The target is a Fic family protein from Ferrimicrobium.

Target sequence: MIRPSLALIVIINTSVRDPDEFFDDEDDLDRVERVLQASENISDPILLAGLLMSRLARSQAFTEGNKRTALAVAHFVLQANGYDPEIYIPPDDTRISDYLLLAARGDNVEQEIIGVMASNAGALRAGQETSIPRSKRDFGFGSVT

Starting minibinder sequence: MDEREALVEFLFKRFPDELSEDDIEQFEKLYKKLSPDEFFEVLFKKAKEGKGNPKKLLEALKEKVEKNQ

Co-folded model of the target and the binder:
Amino acid sequence: MIRPSLALIVIINTSVRDPDEFFDDEDDLDRVERVLQASENISDPILLAGLLMSRLARSQAFTEGNKRTALAVAHFVLQANGYDPEIYIPPDDTRISDYLLLAARGDNVEQEIIGVMASNAGALRAGQETSIPRSKRDFGFGSVT
Amino acid sequence: MDEREALVEFLFKRFPDELSEDDIEQFEKLYKKLSPDEFFEVLFKKAKEGKGNPKKLLEALKEKVEKNQ
């Protein structure tokens, strides 16, 4: 499984900030490293993406772009491991952005974020799985999607 | 695929108007000429300068490879 390093997360943060969002104050990169160490035993990319999203936003490690970085790192983890980020984190799912705001305020919402991501993928996969047509084809007699 | 290749692919998808196909090919060639530690050290230093634009990152990698010769 591909995991983001400290350096990769900093590069992503730099890429999501505007050039004018850089100040003399330093980011607290020890906080990023602690988030990475606490997740090093996670072997599920979907679980890792959700945990990192919540924990990076909550860490406030960067002077700017903490929510943007958290979201982008989650996209990276999913994409790098063969998952489509838009399936798990659809751009129109406002629950993720609401949870990111709560995380940035200090709330622990990682289980909620992971739950939304899993629900999004489960709903799509159930709707697309034709290898078990009995439950899908029989349910909507006379009307399917 | 390793973390460096995944990062390059991610940046290309995120910044399609800033990175040409030639730029992406250069990223892929350059990261192979550096150890993982050298690659991320170069990019980390540039990012701390507030210059994490993908073009600036590519330039920093080119300079490091040339310096190693």

Every structure and every verdict on binding here comes from computation rather than experiment.

Relative to the starting design, round 1's combination of M1V, A6L, R14I and L57Y was predicted to bind far worse. The binder's Met1 had rested against target Ile2, and its Ala6, in helix 1, had fitted among target Ile2, Phe76 and Ala80. Binder Arg14 and Leu57 had only grazed the target. Leucine may have crowded the alanine's niche, but the variant could not be placed reliably and no swap could be singled out.

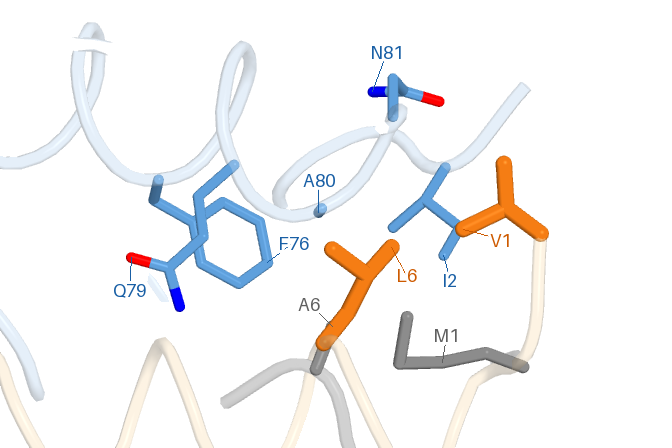
A6L and M1V, laid onto the earlier pose near target Ile2, Phe76 and Ala80, with old side chains gray, new ones orange and target residues blue. In every panel, a dashed line is a polar contact in that particular model; the text follows the consensus of the predictions, so the two can differ.

In round 2, E3Q, A6Y, R14I and L43A together hurt predicted binding. Binder Glu3 had hydrogen-bonded to target Ser5, including its backbone, and binder Leu43, in helix 3, had covered target Ile11. The new pose was uncertain, but removing the glutamate's charge, enlarging position 6 and trimming the leucine were all plausible costs.

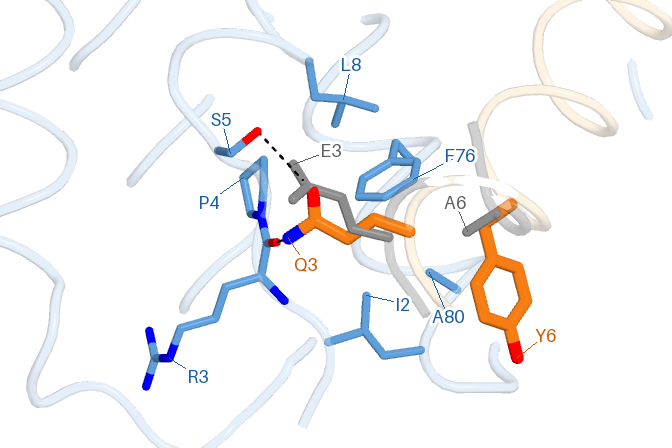
E3Q and A6Y beside target Ile2, Ser5, Leu8, Phe76 and Ala80.

Round 3 brought E9L, L11I, L43G and L57A, and the forecast was unfavorable. Of the binder residues replaced, only Leu43 had made a substantial contact, with target Ile11. Glycine offers no side chain to cover such a hydrophobic spot and tends to destabilize helices, though without a dependable pose this remained an inference.

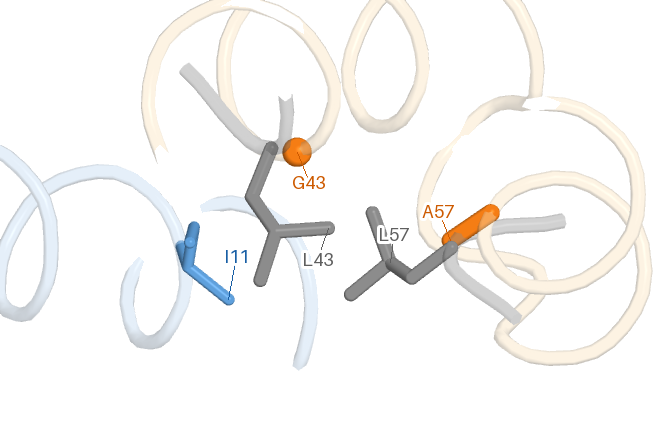
L43G and L57A around target Ile11.

With D2R, F40M and L57I in round 4, predicted affinity diminished versus the starting design. Binder Phe40 had lain against target Ala7, whereas binder Asp2 and Leu57 were marginal to the interface. Flexible methionine may have been a poor substitute for a rigid ring, but no trustworthy pose emerged to show it.

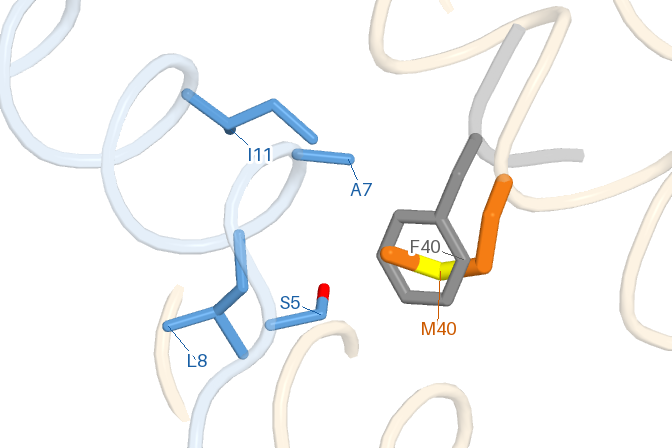
F40M near target Ser5, Ala7, Leu8 and Ile11.

Relative to the starting design, round 5's variant with F10H, K13Y, R14W and F15N was predicted to bind better. Binder Lys13 had touched target Gln79, while the new tyrosine met His75 and Phe139 and hydrogen-bonded to Glu86. Binder Arg14 had merely brushed the surface, whereas tryptophan spread over target Leu71, Ala72, His75, Lys136 and Phe139.

The other swaps gave up contact. Binder His10 kept the phenylalanine's partners Ile12, Ala72 and Phe76 but lost His75, and binder Asn15 only skimmed target Ser15. The broad aromatic faces at 13 and 14 seemed the likeliest source of the gain, although neither was tested alone. This variant became the best design so far.

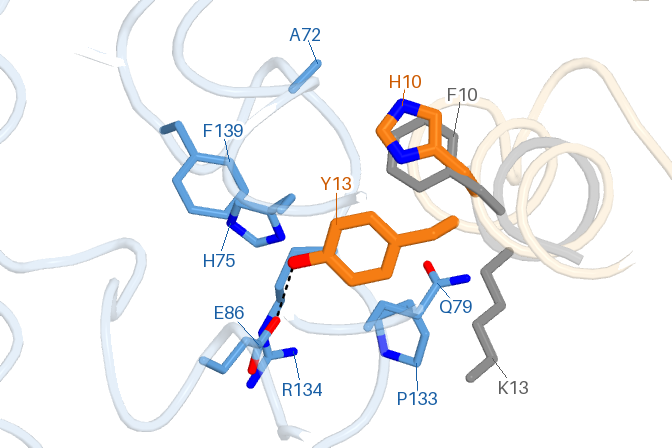
F10H and K13Y near target Ala72, His75, Gln79, Glu86 and Phe139.

In round 6, L7V, W14G and F44L badly hurt predicted binding. Each shrank a hydrophobic binder side chain: Leu7 had met target Leu8 and Ile11, Trp14 had covered the patch around target Ala72, and Phe44 had reached target Ala7, Val10 and Leu29. The pose was unreliable, but lost nonpolar surface on both helices was a reasonable explanation.

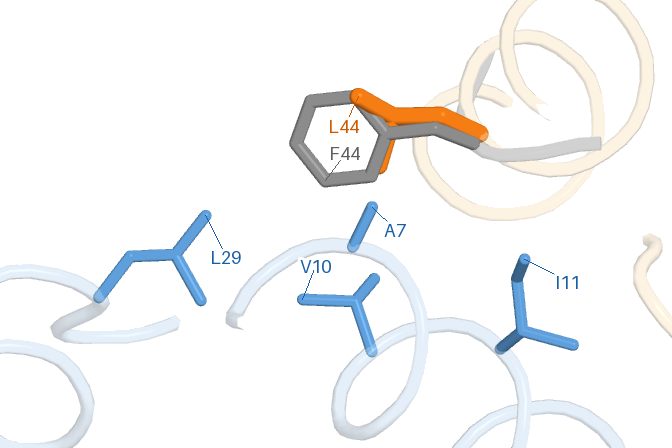
F44L beside target Ala7, Val10, Ile11 and Leu29.

For round 7's E9A, W14F and L43A, the prediction was strongly unfavorable. Binder Glu9 had been hydrogen-bonding to target Gln79, which an alanine side chain cannot do. Phenylalanine offered a smaller ring than binder Trp14, and Ala43 had less reach toward target Ile11. With no credible pose, these possible losses could not be separated.

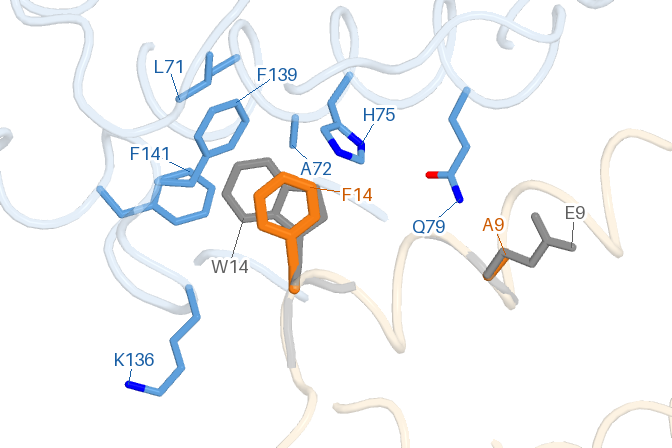
W14F and E9A near target Leu71, Ala72, His75, Gln79 and Phe139.

Under L7F, Y13K, W14R and F44Y in round 8, modelled affinity fell far below that of the best design so far. Binder positions 13 and 14 reverted to their original charged residues, giving up the rings that had flanked target His75, while positions 7 and 44 grew bulkier. Losing the rings may have mattered, but the pose was too uncertain to apportion blame.

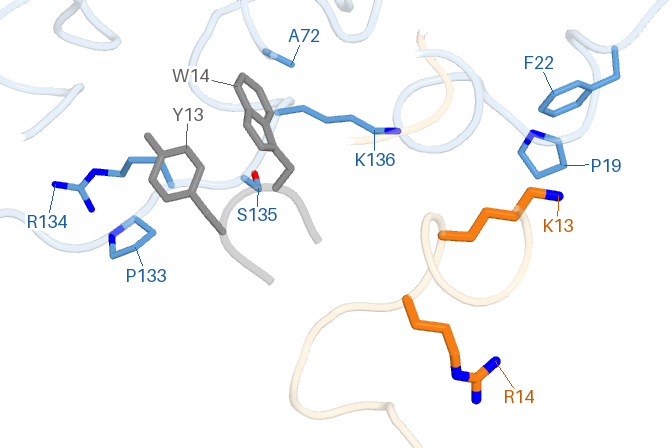
Y13K and W14R, laid onto the earlier pose, with target Pro19, Phe22, Ala72 and Lys136.

Relative to the best design so far, round 9's variant with L7R, L43I and K48L was expected to bind far worse. Binder Leu7 and Leu43 had both leaned on target Ile11, while binder Lys48 had hardly reached target Val10. No firm pose resulted. A charged arginine in place of a leucine lying against target Leu8 and Ile11 was the most obvious chemical mismatch.

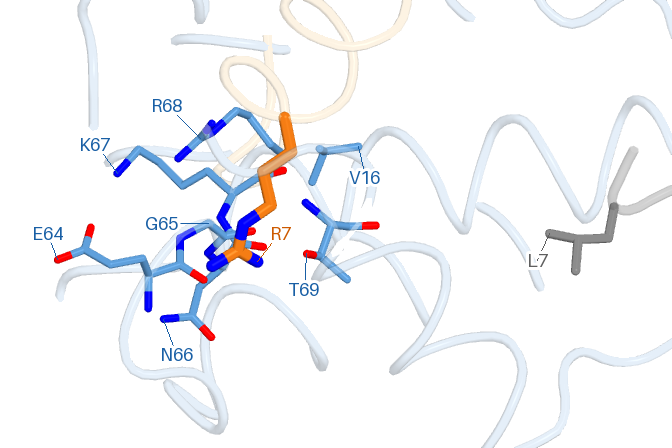
L7R, laid onto the earlier pose, with target Val16 and the stretch from Glu64 to Thr69.

In round 10, H10Q alone greatly helped predicted binding. Binder His10 had faced target Ile12, Ala72 and Phe76; glutamine instead lay against His75 and Phe76 and hydrogen-bonded to Gln79. Its flexible amide apparently suited the polar edge of this patch better than the imidazole had suited the interior.

Neighboring contacts adjusted as well. Binder Leu7 gained target Ile12 and binder Met1 gained Gln79, while binder Glu3 traded its bonds to Ser5 for contact with Phe76 and binder Phe40 left Ala7. The swap was carried forward.

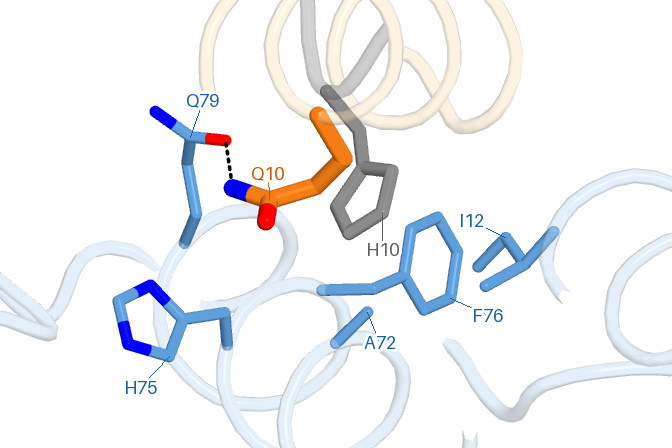
H10Q among target Ile12, Ala72, His75, Phe76 and Gln79.

Round 11 made the single swap N15F, and the computed effect was strongly unfavorable. Binder Asn15, in the loop after helix 1, had by now formed a hydrogen bond to the backbone of target Ser15. Phenylalanine replaced it with contact against Ser15 and Val16, and binder Trp14 lost touch with Val16. The polar bond may have mattered in this setting, but binder Glu3 also regained its bonds to target Ser5, so the contacts did not fully explain the drop.

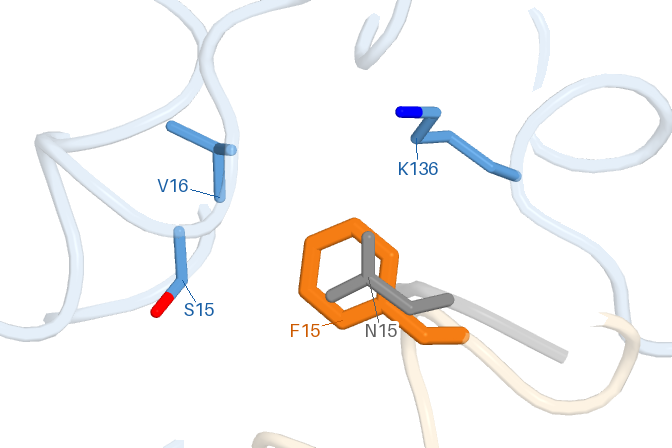
N15F next to target Ser15, Val16 and Lys136.

With Q10F, E28K and F44V in round 12, predicted affinity dropped sharply versus the best design so far. The binder adopted a different pose. Its Phe10 met target Ile11 instead of the glutamine's partners, and its Val44 lacked the phenylalanine's hold on target Ala7 and Val10. Binder position 28, in helix 2, had been outside the interface, but as lysine it touched target Leu6 and formed salt bridges with Asp30 and Glu33. These new charge pairs apparently did not make up for the abandoned arrangement.

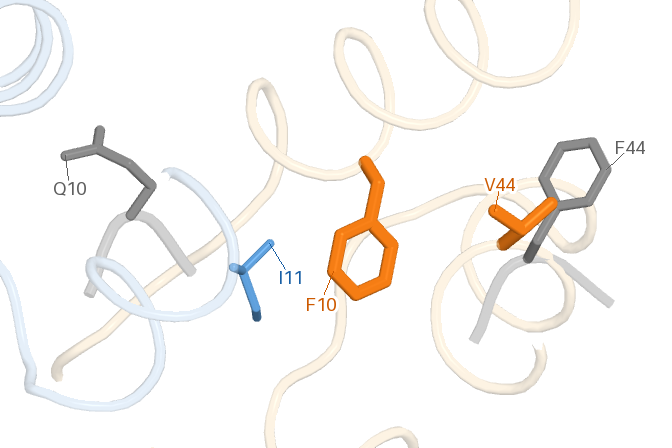
Q10F and F44V with target Ile11, the old binder laid onto the new pose.

Relative to the best design so far, round 13's combination of A6F, E9R, E28F and L57F was predicted to bind far worse. Binder Ala6 had sat against target Phe76 and Ala80, whereas phenylalanine met His75 and Phe76 in a shifted pose. Binder Arg9 lost the glutamate's bond to target Gln79, and binder Gln10 came away from His75 and Phe76. Binder Phe57 reached target Thr14, while Phe28 made no lasting contact. Bulk at position 6 may have displaced helix 1, consistent with the earlier variants carrying leucine or tyrosine there.

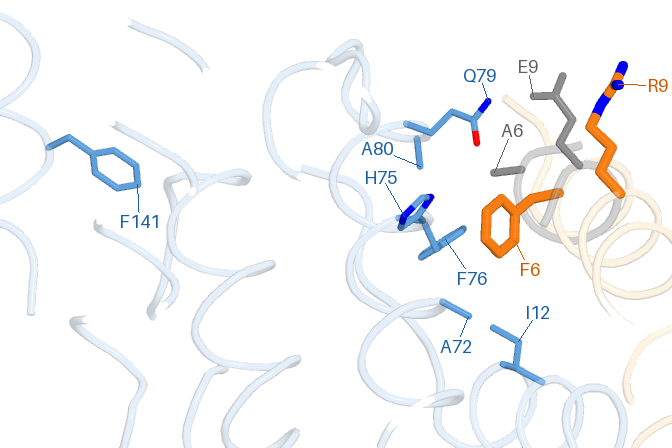
A6F and E9R near target His75, Phe76, Gln79 and Ala80.

In round 14, Q10F, N15F and E49Q together helped predicted binding. Binder Phe10 gave up the glutamine's bond to target Gln79 but filled the patch formed by Ile12, Ala72, His75 and Phe76. Binder Phe15 exchanged the asparagine's backbone bond for contact with target Ser15 and Val16, and binder Glu3 recovered its bonds to Ser5. Binder position 49 stayed clear of the target before and after.

N15F had been costly beside Gln10, so its value depended on its companions. The two phenylalanines may have favored the same seating of helix 1, although an indirect effect of E49Q could not be excluded. All three swaps were kept.

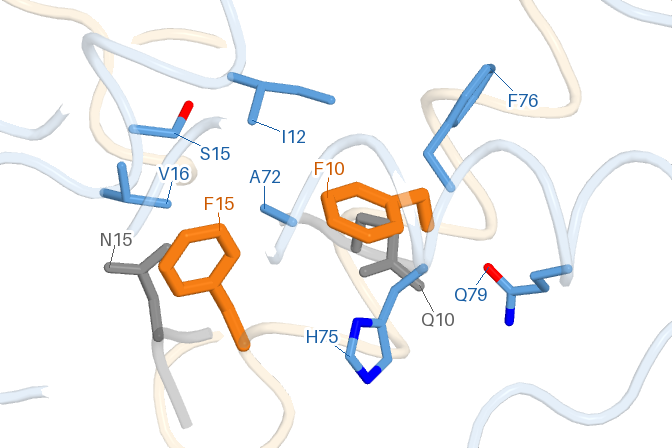
Q10F and N15F against target Ile12, Ser15, Val16, Ala72, His75 and Phe76.

Round 15 combined K29R, F44Y and N53K, and the prediction was favorable. Binder Tyr44 preserved the phenylalanine's contacts with target Ala7 and Val10, and binder position 29 remained away from the interface. The clearest change lay in a binder loop, where Asn53 had only grazed target Thr14 and Ser15 but lysine hydrogen-bonded to the backbone of Ser15 and Arg17. A long, positive side chain suits the exposed carbonyls at the end of a helix, which may explain the gain, though the swap was not isolated. This became the best design so far.

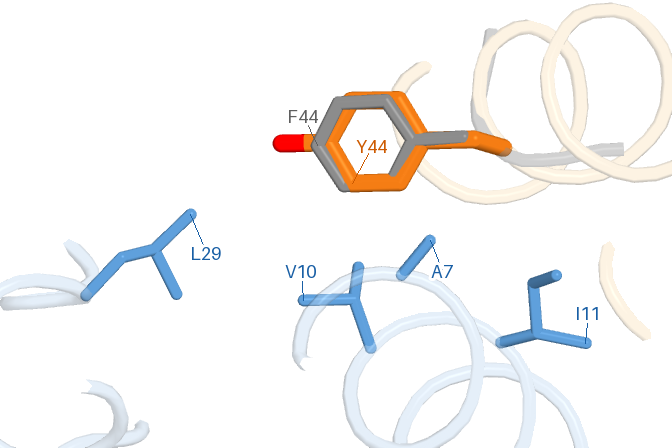
F44Y beside target Ala7, Val10, Ile11 and Leu29.

With Y44R alone in round 16, computed affinity diminished greatly versus the best design so far. Binder Tyr44 had covered target Ala7 and Val10, but arginine only brushed Ile11 and Leu29. Binder Ala47 also lost target Ile11, and binder Met1 lost Ala80. This nonpolar stretch seemed to need a broad ring, which fitted the poor showing of variants with leucine or valine there.

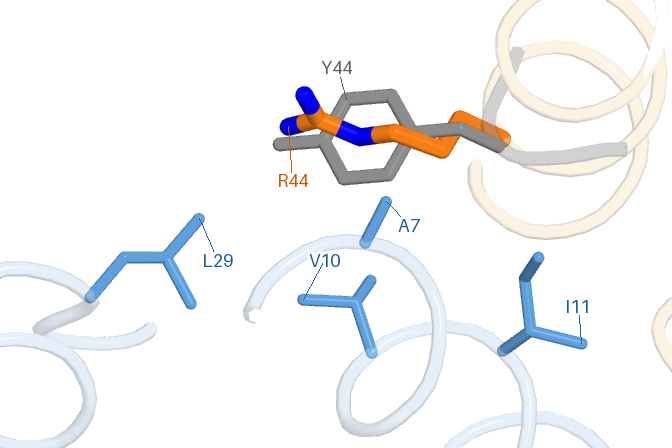
Y44R near target Ala7, Val10, Ile11 and Leu29.

Relative to the best design so far, round 17's variant with E3N, L7Y and F15V was expected to bind far worse. The shorter binder Asn3 lost the glutamate's bonds to target Ser5 and only skimmed Ile2 and Arg3. Binder Tyr7 kept the leucine's partners, Leu8 and Ile11, but Val15 no longer held target Ser15 or Val16. The pose shifted, and binder Ala47 lost its backbone bond to target Thr14. Weakened anchors at both ends of helix 1 plausibly contributed.

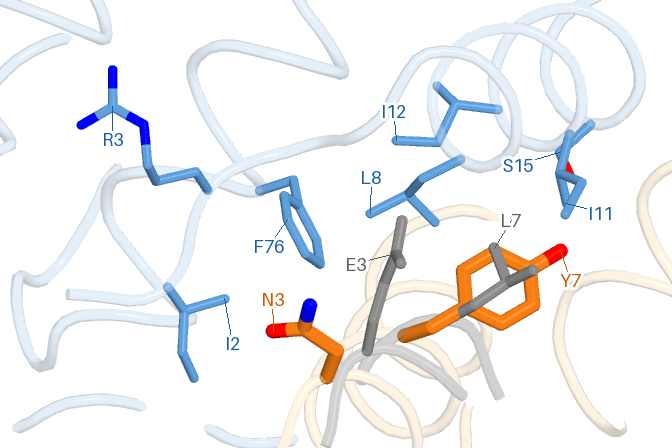
E3N and L7Y near target Ile2, Arg3, Leu8 and Ile11.

The best design overall came from round 15. It carried K13Y, R14W, K29R, F44Y, E49Q and N53K, with positions 10 and 15 back at their original phenylalanines. It was predicted to bind far better than the start, with a confidently modelled interface.

Final sequence: MDEREALVEFLFYWFPDELSEDDIEQFERLYKKLSPDEFFEVLYKKAKQGKGKPKKLLEALKEKVEKNQ

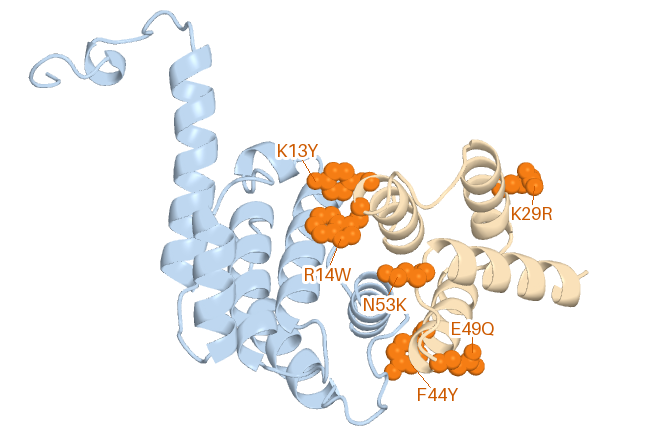
The final complex, with the target pale blue, the binder pale orange and side chains that differ from the start as orange spheres.

On this target, the predictions favor a mostly hydrophobic interface with hydrogen bonds at its edges. In binder helix 1, they favor small Ala6 against target Phe76 and Ala80, Leu7 against Leu8 and Ile11, and aromatic Phe10, Tyr13 and Trp14 around target His75. Binder positions 10 and 15 are best chosen together, since Phe15 fared well with Phe10 and poorly with Gln10, which did well with Asn15.

In binder helix 3, the predictions favor Phe40 and Leu43 over target Ile11, an aromatic ring at 44 over Ala7 and Val10, and compact Ala47 close to Thr14. At the edges, binder Glu3 bonds to target Ser5, Lys53 to the backbone of Ser15 and Arg17, and the Gly52 backbone to Ser15.

The clearest thing to avoid is trading the ring at binder position 44 for arginine. On the weaker evidence of combined swaps, the predictions also disfavor bulk at 6, charge at 7, and smaller side chains at 14, 43 or 44.